Engineer: The target is a DUF721 domain-containing protein from the unclassified Parcubacteria group.

Target sequence: MLRSLTPDLNRLIRRLNLFEKIEERRVLKKTEAVLAELAGADRISSLKVRPLSCKKGVLLIWCEDSSTAHYLKSNEGRIKNAARVERVRYIS

Starting minibinder: SIREILESRRNEIFALLAPALRSMEEFQQQQQQQQQETEEAEEEEERILDNILYLLDQLEEVNAELAA

Predicted structure:
Amino acid sequence: MLRSLTPDLNRLIRRLNLFEKIEERRVLKKTEAVLAELAGADRISSLKVRPLSCKKGVLLIWCEDSSTAHYLKSNEGRIKNAARVERVRYIS
Amino acid sequence: SIREILESRRNEIFALLAPALRSMEEFQQQQQQQQQETEEAEEEEERILDNILYLLDQLEEVNAELAA
């Protein structure tokens, strides 16, 4: 991605230390999309789950309760594949 | 030509990326001075990052077609 930018734009991204923030934001948005799929079309957009961060390949997801965390863990392969992360941690 | 159209679109994306990145620069300078994160500040950062992400995704698509 950064290789396709002009030298000026690449320099600005490096100066602002944005590469990690951009990639983290990308992971979080992909996680939101797959969580919406797992929740189904008719679930209310309640905040029972929320992706919080992704540091060093570890995606952190807040869950309201343990049954939600268990459901996500049983679908962890889909989450890892969609977000392209190595590990997922669930907290409540 | 198709190549000329794609190259023009790429240049348009570059022209939009520059002000988006400068907006992030301004945001970071303000946050560094305040050293506080509020809900409003987090929402602004996300908005700027989402715009940058959208433009980078569009650029990736254009570059993929140019390489084909």

Analyst: Nothing here is measured; all structures and effects on binding are a model's predictions.

Engineer: What do the binder mutations E25D, E46D and L53Q do as a first step?

Analyst: The modelled interaction gets much weaker. In the starting binder, E25 on helix 1 forms a salt bridge with target R15 and rests against L16. On helix 2, E46 contacts target R25, and L53 lies against target R25, R26 and K29. The variant has no reliable placement, so its contacts cannot identify a cause.

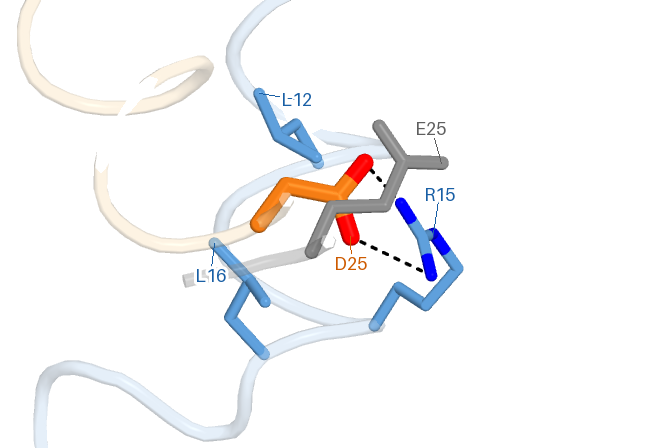
E25D beside target L12, R15 and L16, with the old side chain gray, the new one orange and target residues blue. Here and below, any dashes link polar atoms that lie close in one sampled model; the text follows the consensus of the predictions, so the two can differ.

Engineer: What about E46N, L49I and D50F?

Analyst: That underperforms the start badly in silico, with no dependable pose. Binder E46 and L49 originally sit by target R25, while D50 pairs with target R25 and K29. Phenylalanine cannot form those salt bridges, a plausible cost, though the mutations are not separated.

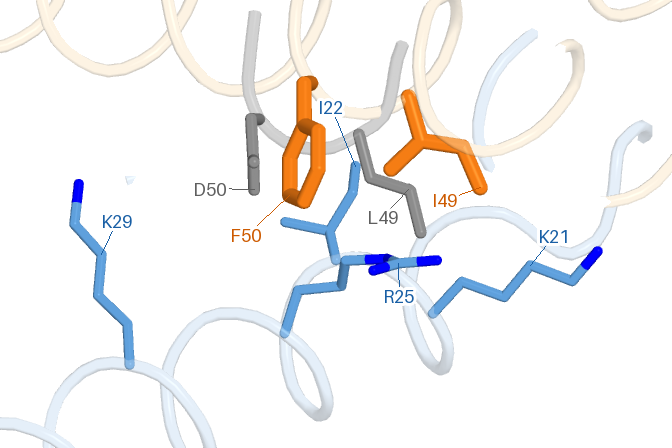
L49I and D50F with target K21, I22, R25 and K29.

Engineer: And E45K with L56M?

Analyst: The modelled interaction gets weaker, so the start remains the current lead. Binder E45 pairs with target K21, whereas lysine brings two positive charges together. Binder L56 touches target M1, L5 and I22, of which methionine keeps only L5. Binder Q28 also loses its packing against target L16.

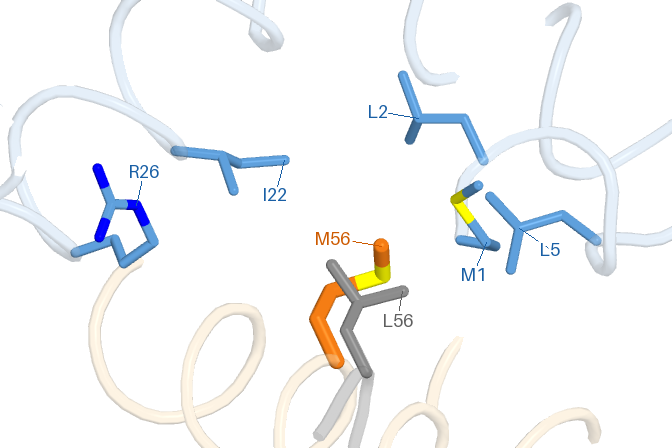
L56M among target M1, L2, L5, I22 and R26.

Engineer: How do F14H, E42K and L59N fare?

Analyst: They outperform the start in silico, and all enter the current lead. Binder H14 keeps phenylalanine's contacts with target L5, T6 and L9, and its polar ring adds a hydrogen bond to the target's S4 backbone. Before and after, binder position 42 has no steady contact and 59 only grazes target S4 and L5. Elsewhere, binder E39 gains a salt bridge to target R50, and binder L49 settles against target K21. No single mutation can take the credit.

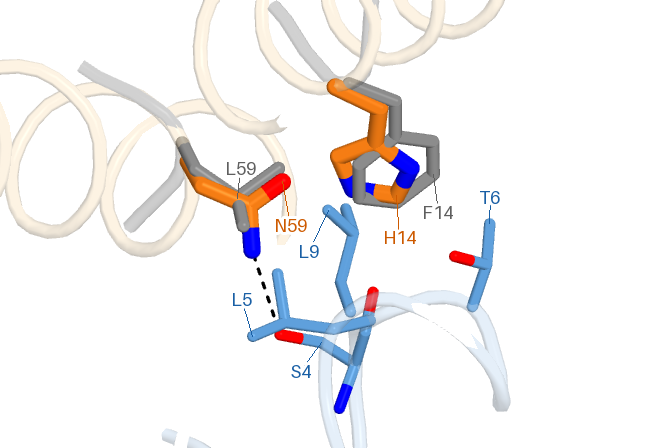
F14H and L59N near target S4, L5, T6 and L9.

Engineer: What follows from adding L21A and E46D?

Analyst: The modelled interaction is about unchanged, and neither is kept. Binder L21 meets the hydrophobic target residues L9, L12 and I13; alanine reaches only L12. Binder D46 stays against target R25 and adds a salt bridge to it. Binder L53 gains target I22, while binder Q28 loses packing against target L16. Gains and losses may cancel.

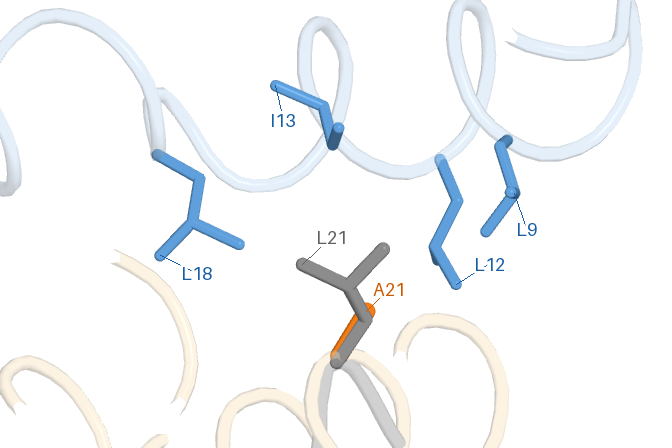
L21A with target L9, L12, I13 and L18.

Engineer: What about E25F, D50Q and N59L?

Analyst: In silico, this falls far below the current lead and cannot be placed reliably. Binder position 59 merely returns to leucine, but the other mutations remove the acids paired with target R15, R25 and K29. Lost charge pairing is the likelier explanation.

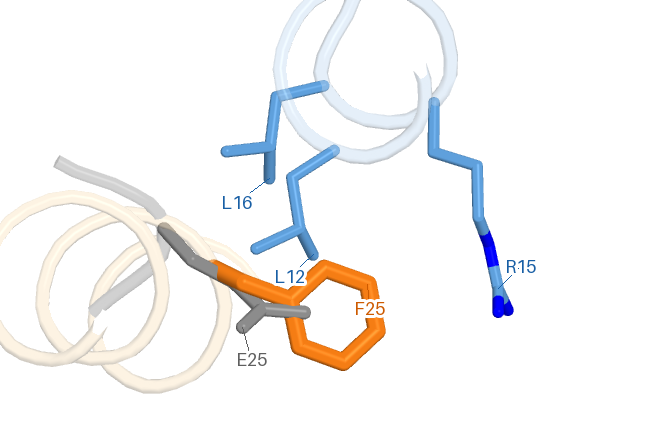
E25F beside target L12, R15 and L16.

Engineer: How does the step with E45I and E46P go?

Analyst: The modelled interaction gets far weaker. Neither new residue holds a steady contact, so the salt bridge to target K21 and the contact from binder position 46 to target R25 disappear. Bridges from binder E39 and D50 to target R50 and K29 go too. Proline may also distort helix 2.

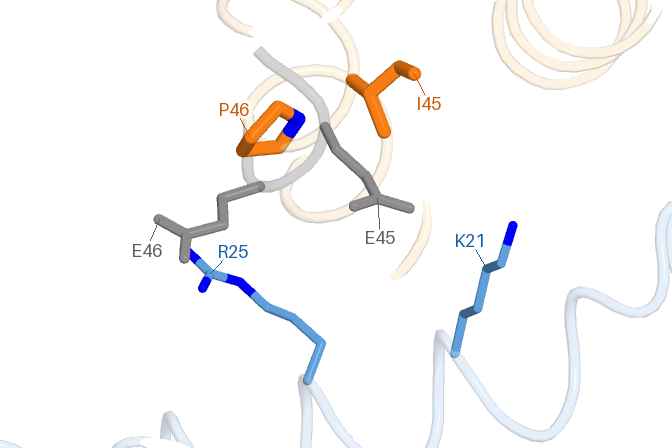
E45I and E46P with target K21 and R25.

Engineer: And L49N alone?

Analyst: It underperforms heavily in silico, leaving no trustworthy pose. Binder L49 lies against target K21 and R25. Their charged tips sit on long hydrocarbon stems, which probably suit leucine better than a small polar amide.

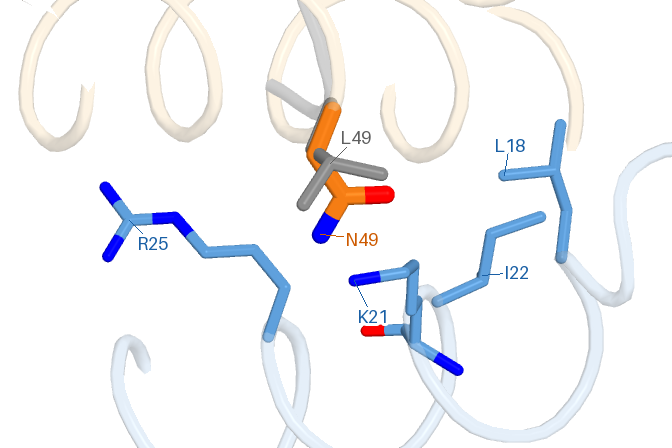
L49N, overlaid on the earlier design's pose, with target L18, K21, I22 and R25.

Engineer: What happens with L21A, L49R and D50T?

Analyst: The modelled interaction gets much weaker, and the placement is uncertain. L21A is tolerated alongside E46D, so suspicion falls on the others. Arginine replaces leucine beside the positive target residues K21 and R25, and threonine removes the charge paired with target R25 and K29.

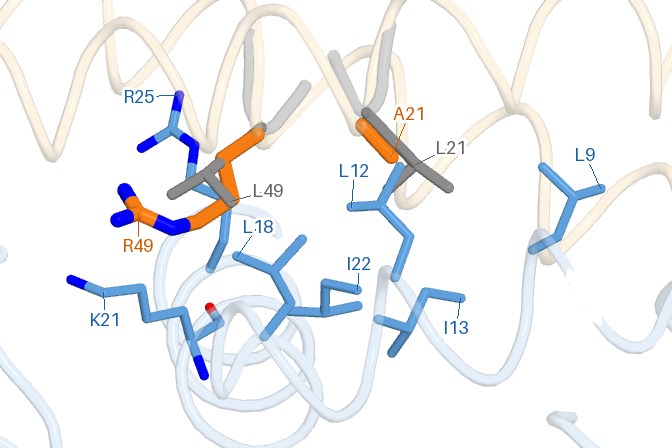
L21A and L49R, overlaid on the earlier design's pose, with target L9, L12, I13, K21 and R25.

Engineer: What do E39W and E45Q do?

Analyst: They underperform by a wide margin in silico. Binder W39 leans on target R50 in place of a salt bridge, and binder Q45 only brushes target K21. Losing both charge pairs seems to outweigh a new contact between binder L53 and target I22.

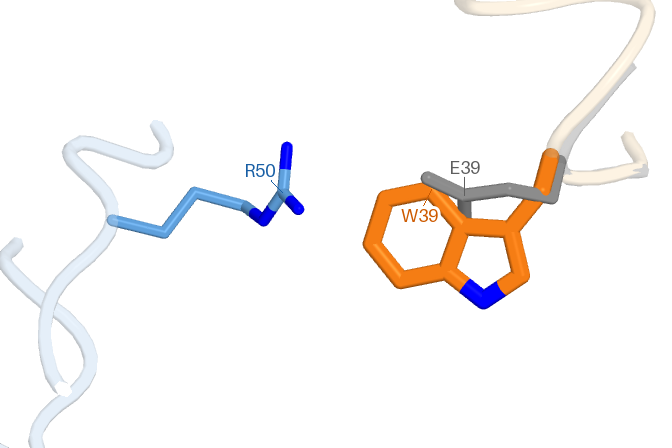
E39W beside target R50.

Engineer: And E45W with N63R?

Analyst: The modelled interaction becomes far weaker, with no reliable pose. In the current lead, binder E45 pairs with target K21, and binder N63 hydrogen-bonds to target S4. Both replacements are bulkier and make the binder less negative against a basic surface, so either could contribute.

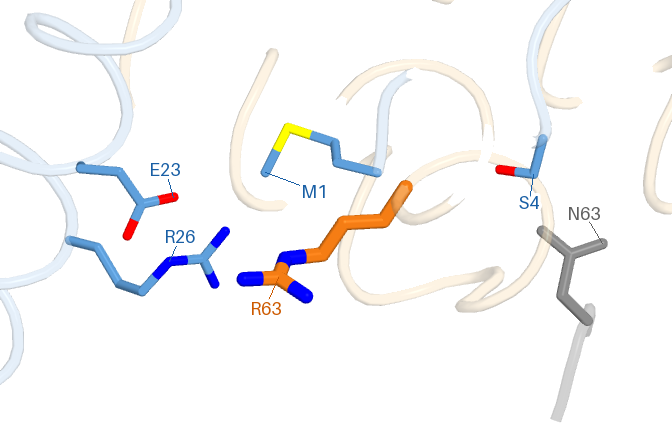
N63R, overlaid on the earlier design's pose, with target M1, S4, E23 and R26.

Engineer: How about L21H and D50N?

Analyst: That pair greatly underperforms in silico, and its placement is unresolved. Histidine brings polarity to the patch of target L9, L12 and I13. Asparagine keeps roughly aspartate's shape without its charge for target R25 and K29. Both are plausible costs.

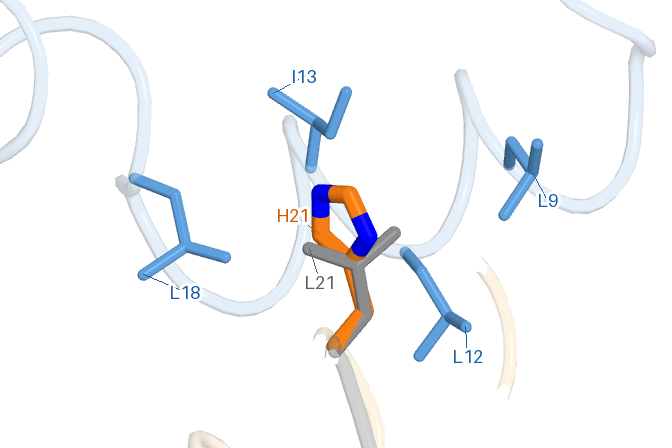
L21H among target L9, L12, I13 and L18.

Engineer: What comes of L21D with L56M?

Analyst: A much weaker modelled interaction, without a dependable pose. Methionine replaces the leucine touching target L5 and I22, but the earlier variant with L56M still holds a pose. That suggests the larger problem is a charge facing target L9, L12 and I13.

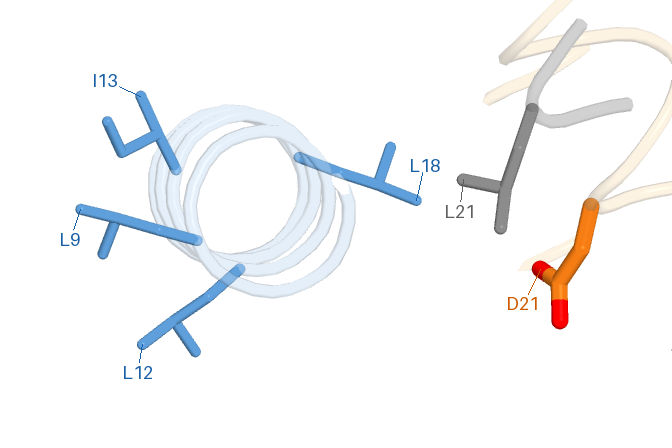
L21D with target L9, L12, I13 and L18.

Engineer: And L56V by itself?

Analyst: It outperforms in silico and becomes the current lead. The shorter valine gives up target L5 and I22 and only grazes R26. Binder E60 gains a salt bridge to target R26, while binder E39 loses its bridge to target R50. A smaller side chain may let helix 2 settle differently, though valine's own contacts do not explain the gain.

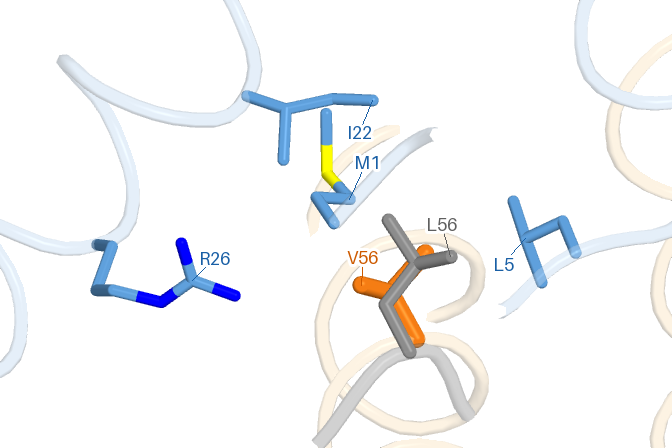
L56V near target M1, L5, I22 and R26.

Engineer: What do E46T and L53A do from there?

Analyst: The modelled interaction gets stronger, and both join the current lead. Binder T46 only skims target R25, where glutamate rested against it, and binder A53 keeps leucine's contacts with target R25 and R26. Binder L49 gains packing against target R25, as do binder V56 and D57 against target R26. Less bulk may allow a closer fit, but neither mutation is isolated.

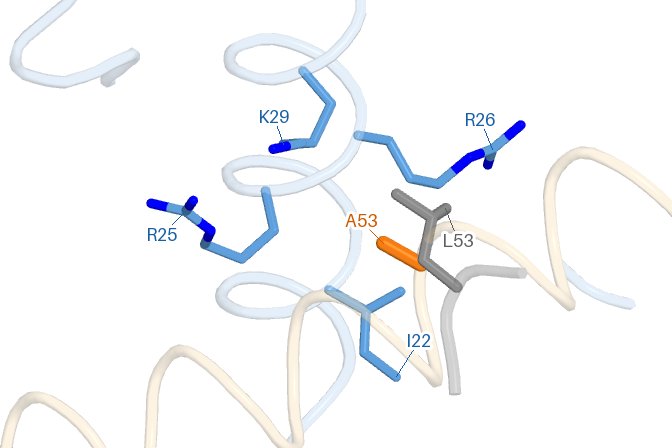
L53A with target I22, R25, R26 and K29.

Engineer: What about E45S and D57E?

Analyst: They underperform sharply in silico and are dropped. Binder S45 loses the salt bridge to target K21. Binder E57 keeps the bridges to target R26 and K30 but loses aspartate's packing against R26. A new hydrogen bond from binder N59 to the target's S4 backbone apparently cannot compensate.

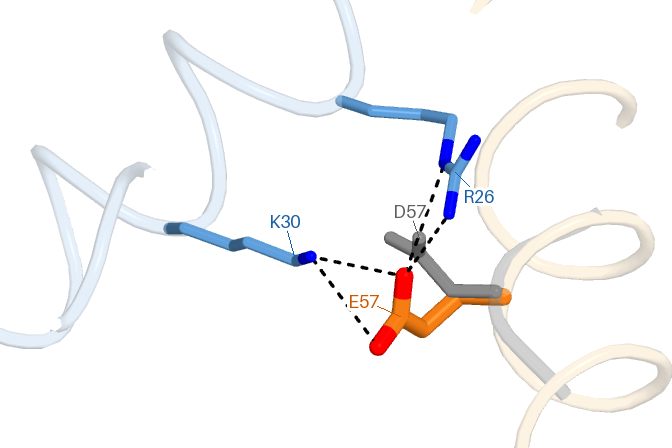
D57E beside target R26 and K30.

Engineer: Which design is best overall?

Analyst: The one carrying F14H, E42K, E46T, L53A, L56V and L59N. It far outperforms the start in silico, and its interface is predicted with confidence.

Final sequence: SIREILESRRNEIHALLAPALRSMEEFQQQQQQQQQETEEAKEEETRILDNIAYLVDQNEEVNAELAA

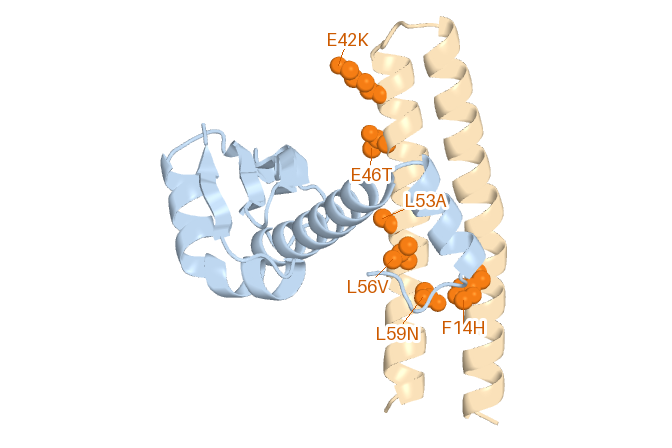
The whole final complex, with the target pale blue, the binder pale orange and side chains that differ from the start as orange spheres.

Engineer: What does this target want from a binder?

Analyst: On helix 1, the predictions favor nonpolar side chains at binder positions 17, 21 and 24, covering target L5, L9, L12, I13 and L18. Binder H14 rests against target L5, T6 and L9, binder E25 pairs with target R15, and binder Q28 hydrogen-bonds to the target's L16 backbone.

On helix 2, they favor acids facing the target's basic residues: E45 for target K21, D50 for target R25, D57 for target R26 and K30, and E60 for target R26. Among these sit the binder's hydrophobic L49 and I52 and its smaller A53 and V56, while its N59 and N63 hydrogen-bond to target S4.

They disfavor polar or charged residues at binder positions 21 and 49, proline within helix 2, and replacing binder E25, E45 or D50. Only L49N and L56V are seen in isolation, so the other preferences are inferred from combined mutations and modelled contacts.